# Designing an antibody Fv against a DUF2188 domain-containing protein

The target is a DUF2188 domain-containing protein from Neisseriales: MYKLKLISPNFGVDDRGPLHPTQEQARRAAELMLRVYRGNVRAEVHKVDLKTRKTEKLEEVYVKVERVD

The starting Fv, numbered sequentially along each chain: VH: QITLKESGPTLVKPTQTLTLTCTFSGFSLGFELSLDSWIRQPPGKALEWLASINSDDRKVYNPSLKSRLTVTKDTSKNQVVLTMTNMDPVDTATYYCARYNPINEMYWGQGTLVTVSS VL: DIQMTQSPSSLSTSVGDRVTITCRASQDIGFNLAWYQQKPGKAPKLLIYDATGLESGVASRFSGSGSGTDFTFTISSLQPEDVATYFCQQISNKRLTFGQGTKLEIK

Predicted structure:
């Protein structure tokens, strides 16, 4: 299972979101959250071992933040 | 739309401790990520940041005032509390609480004037 | 420590004039800068977020530009209700820094 970790030096860490069955689904969810937050957080995808509760960082997700004039 | 309201005494004597409470109400995007701050403004002067507390309960203080300040959060009551010790007449100001959200918008309370006088 | 230097400290001009106020950060802050309006006895009101974004419900005569260290706030055509103090604000590592403010008056 896979989950998002949203990280900001200002706001803290949010890792309370849902688990995703694939890394691709977690990545797509991270991309959406980055757009909602206008790139003001970092987003990581973690693999979650449901038995041990251990997590492993797999990637940091980036999106191009578009500015509207 | 969230609403912030400062509450506490409006008059304190020199050397007393000020305790201010910020109460949050109304609809918001969620309580997952925020930065809550206390800011003051002496009459006719610039805004001065005092303290902040985030969703992880991490606290930072204005270095020039750090020894006098404590900020705490009670999420069950939707409150953030500032304590400032050893008040002096130069601390007379309007005190604001504010909430900063992850899209870089900041919501302010209406402010409360605190007068420090004998 | 990030310092914000705002200029001018005061400005007196006529209805319909273009108003320009500047802020300079002591180090690169990207687009992480907001502009506020404050009227006497009132809390600050957000006008511009992320250096250039117009807050919802704010009149289109207000605008912001710049990035990095140099930022500009503009009122394209001053209106009587725009008499207020204006200031910039940034945030880094939970710490807030404000410009000293620009008092705007109508002559």

All structures and binding outcomes here are computational estimates, and none has been measured.

## VH Asp56Thr/Pro102Leu

Q: What happens with branched side chains at these CDR-H2 and CDR-H3 positions?

A: Computed binding goes down. Originally, VH Asp56 hydrogen-bonds to the backbone of target Val13, and VH Pro102 rests against target Phe11 and Tyr37. The variant cannot be placed reliably, so the starting design remains the current lead.

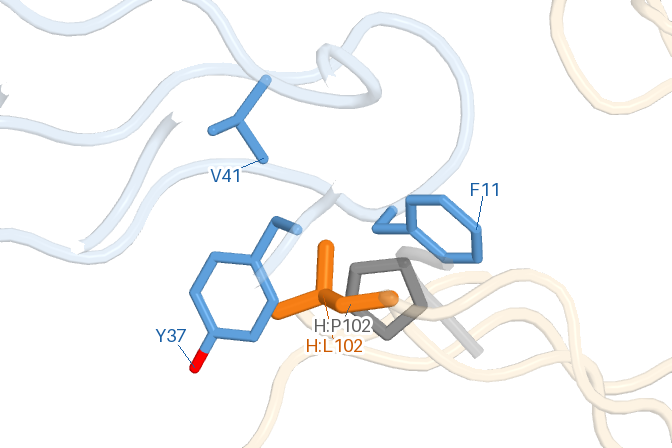
VH Pro102Leu beside target Phe11, Tyr37 and Val41, with the old side chain gray, the new one orange and the target blue. The close-ups each come from a single predicted structure, whose polar contacts are dashed; some don't hold up in repeat predictions, and the text doesn't count them.

## VH Pro102Asp and VL Phe31His

Q: How do more polar residues fare in CDR-H3 and CDR-L1?

A: The modelled interface deteriorates, and its geometry becomes uncertain. VH Asp102 would bring charge against target aromatic rings, probably at a cost in lost hydration. The VL change also alters the ring that lay against target Arg67.

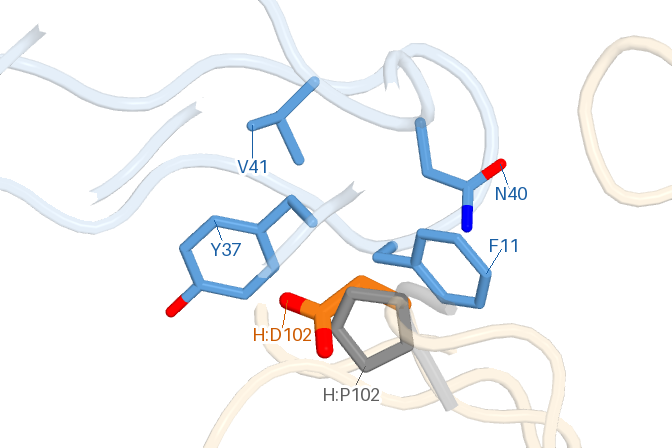
VH Pro102Asp with target Phe11, Tyr37, Asn40 and Val41.

## VH Ser34Tyr and VL Phe31Tyr

Q: What does a tyrosine in each chain's first CDR do?

A: Computed binding goes up, making this the current lead. VH Tyr34 only grazes target Phe11 and VL Tyr31 lies against target Arg67, like their predecessors. Elsewhere, VH Glu32 gains contact with target Asp14 while VL hydrogen bonds to target Arg67 disappear. The contacts leave the gain unexplained.

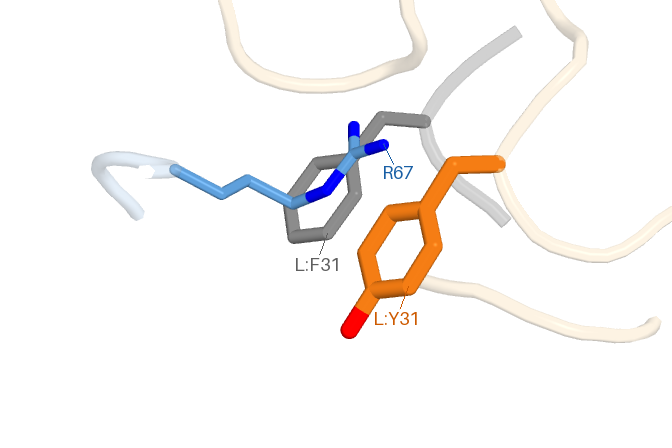
VL Phe31Tyr beside target Arg67.

## VH Phe31Tyr/Leu33Tyr/Tyr100Trp and VL Thr52Leu

Q: What if several contact residues grow together?

A: Computed binding drops sharply, with no dependable structure. In the current lead, VH Leu33 lies along target strand residues 11–14, where tyrosine may be too bulky. The other changes, at contacts with target Tyr37, Phe11 and Val68, could also contribute.

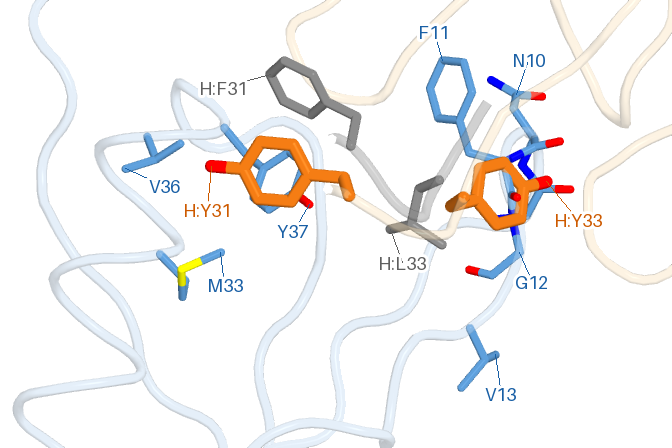
VH Leu33Tyr/Phe31Tyr laid onto the earlier pose, near target Phe11, Val13 and Tyr37.

## VH Phe31Glu/Glu32Lys

Q: How does CDR-H1 respond to rearranged charges?

A: The modelled interface improves, and both changes are kept. VH position 31 gives up target Tyr37, which VH Leu33 now reaches, and VL Asp50 regains its backbone hydrogen bond to target Arg67. These gains may outweigh VH position 32 trading a salt bridge with target Arg16 for an encounter between like charges.

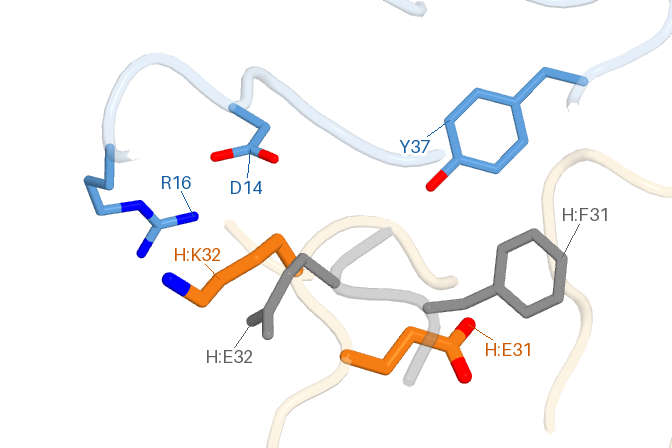
VH Phe31Glu/Glu32Lys with target Asp14, Arg16 and Tyr37.

## VH Tyr34Leu and VL Asn93Thr

Q: Do side chains matter where the backbone makes the contact?

A: Here computed binding goes down. The backbones of VH Tyr34 and VL Asn93 (CDR-L3) hydrogen-bond to target Phe11 and Asn10 respectively, whereas their replacements only brush those residues. The original side chains may help position their loops.

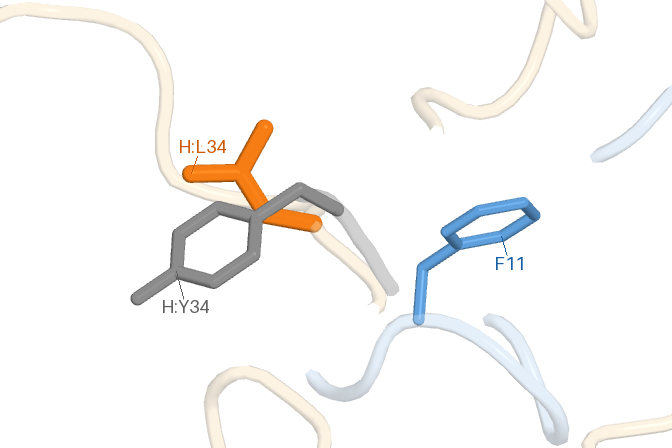
VH Tyr34Leu beside target Phe11.

## VH Leu33Asp/Tyr34Leu/Pro102Asp and VL Tyr31Arg

Q: What follows from adding charges at the interface?

A: The modelled interface deteriorates badly, leaving no trustworthy pose. Aspartates probably suit neither VH Leu33's nor VH Pro102's place against target Phe11 and Tyr37, and VL Arg31 could repel target Arg67.

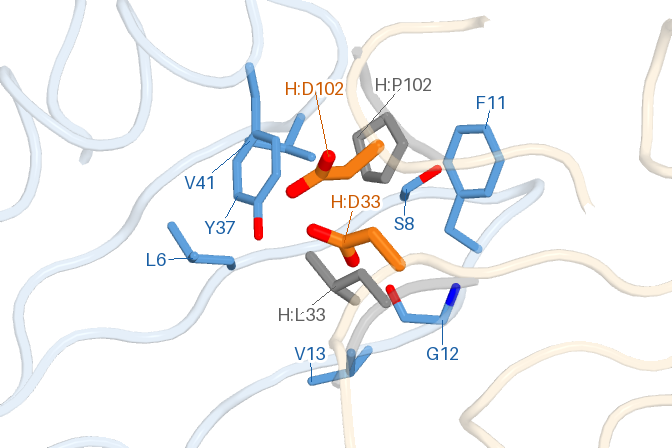
VH Leu33Asp/Pro102Asp laid onto the earlier pose, near target Leu6, Phe11, Tyr37 and Val41.

## VH Lys32His/Leu33Ile/Leu35Gln and VL Lys94Ser

Q: What comes of reworking CDR-H1 and CDR-L3 together?

A: Computed binding falls steeply, and the Fv's placement is unresolved. The changes alter both VH leucines that touch target Phe11, one in branching and one in polarity. They also remove lysines lying against target Asp14 and Asn10, so no single cause stands out.

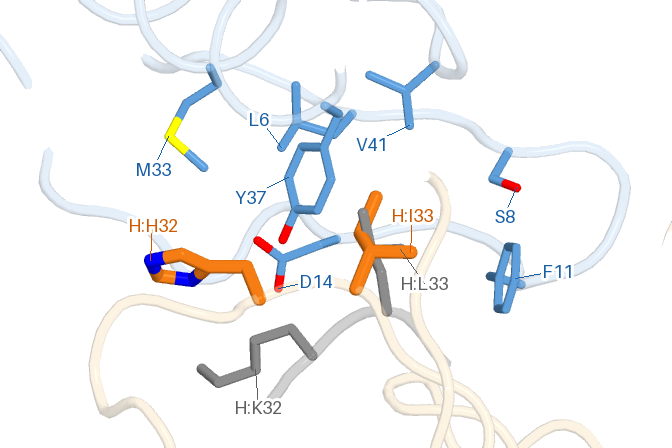
VH Lys32His/Leu33Ile near target Leu6, Phe11, Asp14 and Tyr37.

## VH Tyr100Trp and VL Asp50Val

Q: How do a larger CDR-H3 ring and a nonpolar CDR-L2 residue fare?

A: The modelled interface deteriorates. VH Trp100 meets target Phe11 as tyrosine does, but VL Val50 loses the backbone hydrogen bond to target Arg67, and VL Ile91 leaves target Asn10. The visible losses are on the VL side.

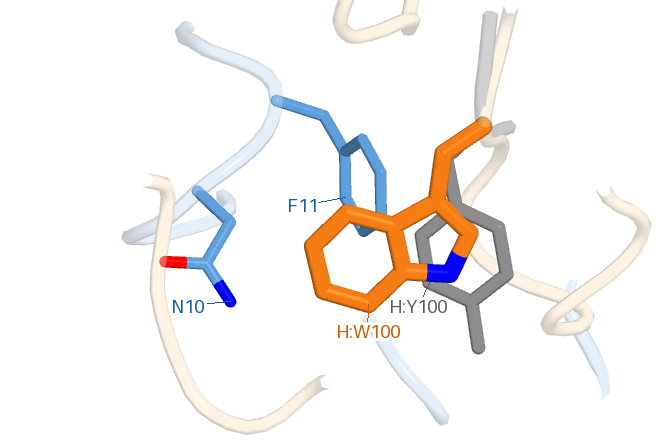
VH Tyr100Trp with target Asn10 and Phe11.

## VH Pro102Leu and VL Asn93Pro

Q: What if CDR-H3 gives up a proline and CDR-L3 acquires one?

A: Computed binding goes down sharply. VH Leu102 retains proline's contacts, but VL Pro93 exchanges a backbone hydrogen bond with target Asn10 for contact with target Pro9. Other hydrogen bonds to the backbone of target residues 9–11 vanish too. Proline lacks an amide hydrogen and restricts the backbone, so it may distort CDR-L3.

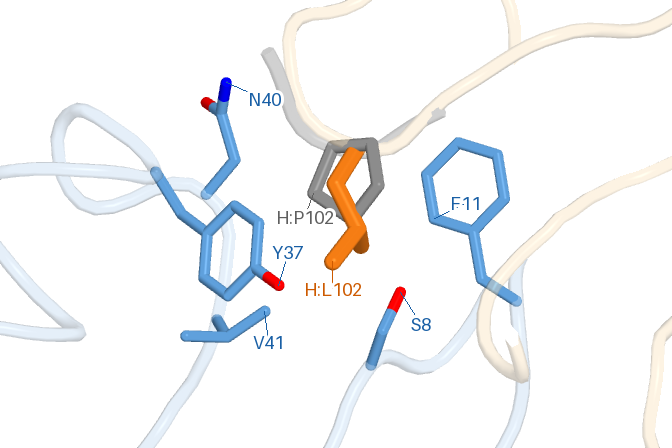
VH Pro102Leu near target Phe11, Tyr37, Asn40 and Val41.

## VH Pro102Tyr and VL Tyr31Gln

Q: What does adding an aromatic ring to CDR-H3 and removing one from CDR-L1 do?

A: The modelled interface deteriorates greatly. VH Tyr102 keeps target Tyr37 and Asn40 but loses Phe11 and Val41, perhaps because it fits poorly. VL Gln31 gives up target Arg67 and merely skims Val68.

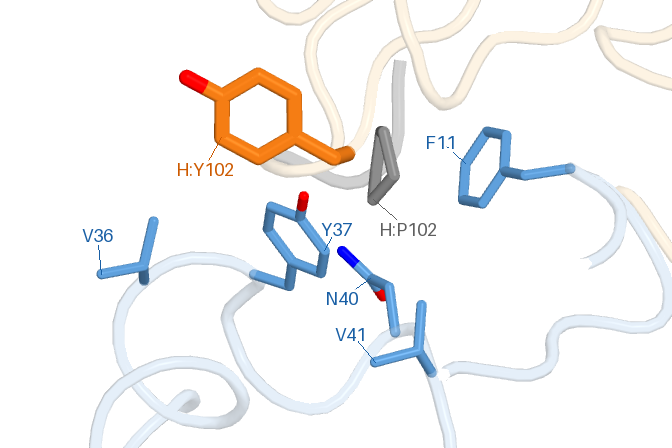
VH Pro102Tyr near target Phe11, Tyr37, Asn40 and Val41.

## VH Arg58Lys/Met106Ala and VL Thr52Asp/Ser92Gln

Q: What results from an acid in CDR-L2 alongside peripheral changes?

A: Computed binding goes up, and all four changes join the current lead. Where VL Thr52 hydrogen-bonded to target Arg67 and Val68, aspartate forms salt bridges with target Arg38 and Arg67 and touches Val68. VL Asp50 also gains a salt bridge to target Arg38 and a hydrogen bond to Asn40. Charge pairing is the likeliest explanation, since the other changed residues make little or no contact, though it is not tested alone.

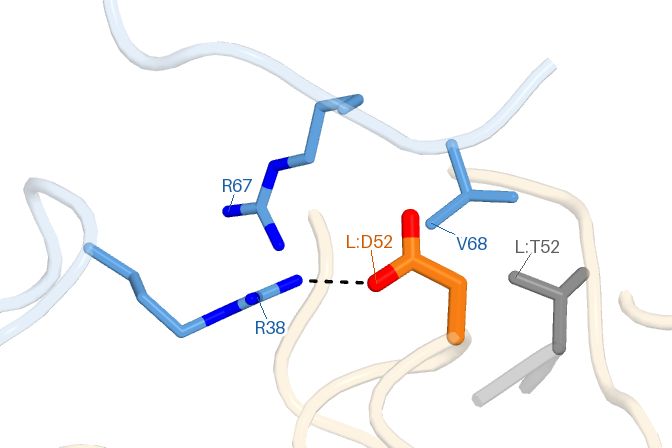
VL Thr52Asp with target Arg38, Arg67 and Val68.

## VH Ile103Tyr and VL Asp50Gln

Q: How do an aromatic in CDR-H3 and an amide in CDR-L2 compare with the current lead?

A: The modelled interface deteriorates. Neutral VL Gln50 still touches target Arg38 but cannot form aspartate's salt bridges. VH Tyr103 keeps target Tyr37 while shifting from Arg38 to Val36. A new salt bridge between VL Asp28 and target Arg67 apparently does not compensate.

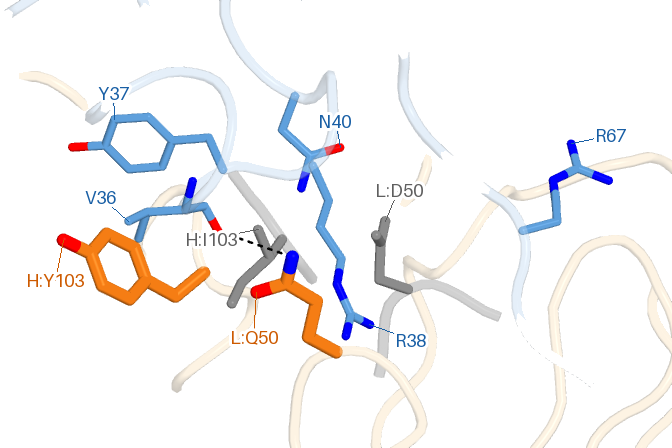
VL Asp50Gln and VH Ile103Tyr near target Val36, Tyr37, Arg38 and Arg67.

## VH Leu33Val/Asn101Trp

Q: What if a CDR-H1 side chain shrinks while one in CDR-H3 grows?

A: Computed binding falls a long way. VH Val33 stays on the target strand but no longer reaches target Leu6 or Tyr37, suggesting that leucine's length matters. VH Trp101, like asparagine, hardly meets target Phe11, though its bulk might explain why VH Ile103 loses target Arg38.

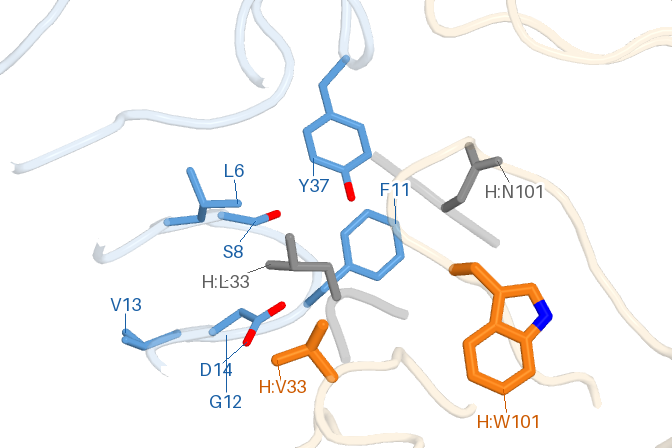
VH Leu33Val/Asn101Trp near target Leu6, Phe11, Asp14 and Tyr37.

## VH Asn101Asp/Ile103Leu and VL Tyr49Asp/Asp50Phe

Q: What happens when the VL acid moves into the adjacent framework and CDR-H3 changes too?

A: The modelled interface deteriorates severely. VL Phe50 touches target Arg38 without aspartate's salt bridges or hydrogen bonds, and VL Asp49 finds no stable partner, so the acid's position appears to matter. VH Leu103 also slips from target Arg38 toward Val36.

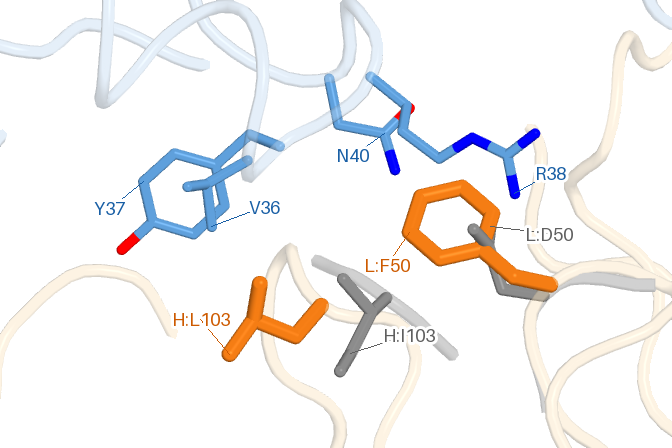
VL Asp50Phe and VH Ile103Leu, with the old binder laid onto the new pose, near target Val36, Tyr37, Arg38 and Asn40.

## VH Gly30Lys/Tyr100Leu/Pro102Ser/Ile103Val

Q: What do a CDR-H1 lysine and a slimmer CDR-H3 bring?

A: Computed binding goes down. VH Lys30 loses glycine's backbone hydrogen bond to target Arg16, VH Ser102 loses target Val41, and VH Val103 loses target Arg38. VL Asp50 also parts from target Arg38 and Asn40, hinting that CDR-H3 supports those contacts.

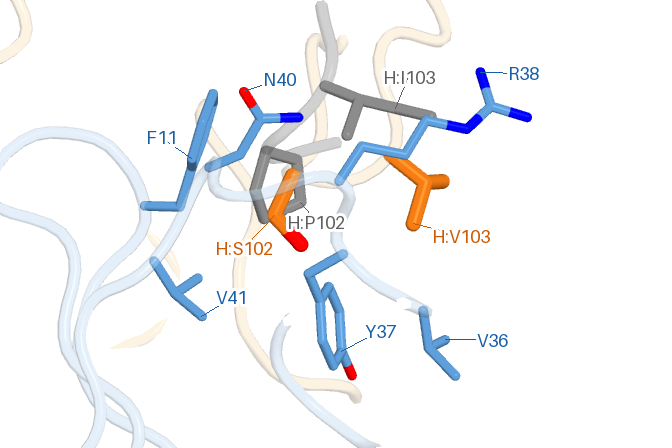
VH Pro102Ser/Ile103Val near target Phe11, Tyr37, Arg38 and Val41.

## VH Leu35Gln/Asp56Asn/Asn101Ser/Pro102Ala

Q: What is the effect of changes across all the VH CDRs?

A: Computed binding drops markedly, although most contacts survive. VH Asn56 keeps the hydrogen bond to target Val13, while VH Ala102 loses target Val41. VH Gln35 still meets target Phe11, perhaps too polar a partner for that ring. The contacts only partly explain so large a fall.

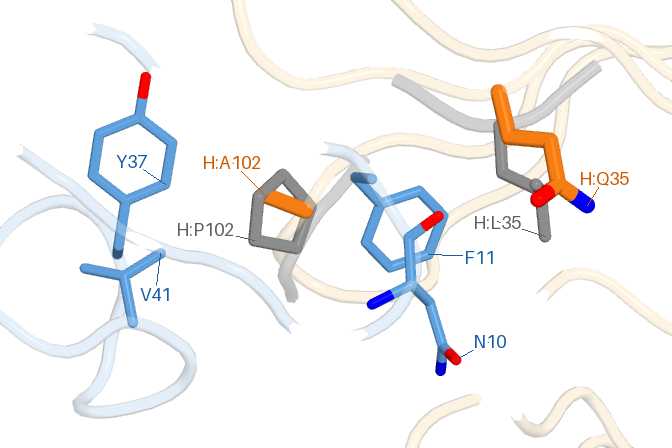
VH Leu35Gln/Pro102Ala with target Asn10, Phe11, Tyr37 and Val41.

## The final design

The best design carries VH Phe31Glu/Glu32Lys/Ser34Tyr/Arg58Lys/Met106Ala and VL Phe31Tyr/Thr52Asp/Ser92Gln, and its predicted binding is far better than the starting design's.

Its sequence: VH: QITLKESGPTLVKPTQTLTLTCTFSGFSLGEKLYLDSWIRQPPGKALEWLASINSDDKKVYNPSLKSRLTVTKDTSKNQVVLTMTNMDPVDTATYYCARYNPINEAYWGQGTLVTVSS VL: DIQMTQSPSSLSTSVGDRVTITCRASQDIGYNLAWYQQKPGKAPKLLIYDADGLESGVASRFSGSGSGTDFTFTISSLQPEDVATYFCQQIQNKRLTFGQGTKLEIK

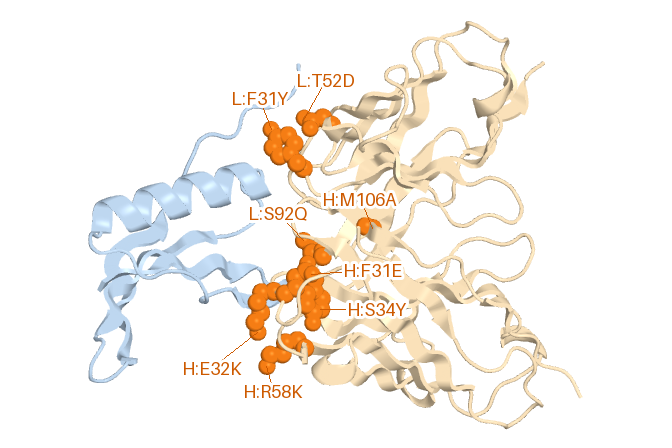
The final complex, with the target pale blue, the binder pale orange and side chains that differ from the start as orange spheres.

## What this target wants from a binder

The predictions favor nonpolar side chains of moderate size around target Phe11 and Tyr37: VH Leu33, Leu35, Pro102 and Ile103. Facing target Arg38 and Arg67, they favor aspartates at VL 50 and 52, with an aromatic ring at VL 31. They also favor keeping the hydrogen bonds from VH Tyr34, Asn54, Ser55 and Asp56 and VL Asn93 and Lys94 to target residues 9–13.

They disfavor charge, polarity or altered size in the nonpolar cluster, loss of the acid at VL 50, and proline at VL 93. Every variant replacing VH Leu33, VH Pro102 or VL Asp50 lowers computed binding, but each carries other changes too, so these single-position preferences remain inferences.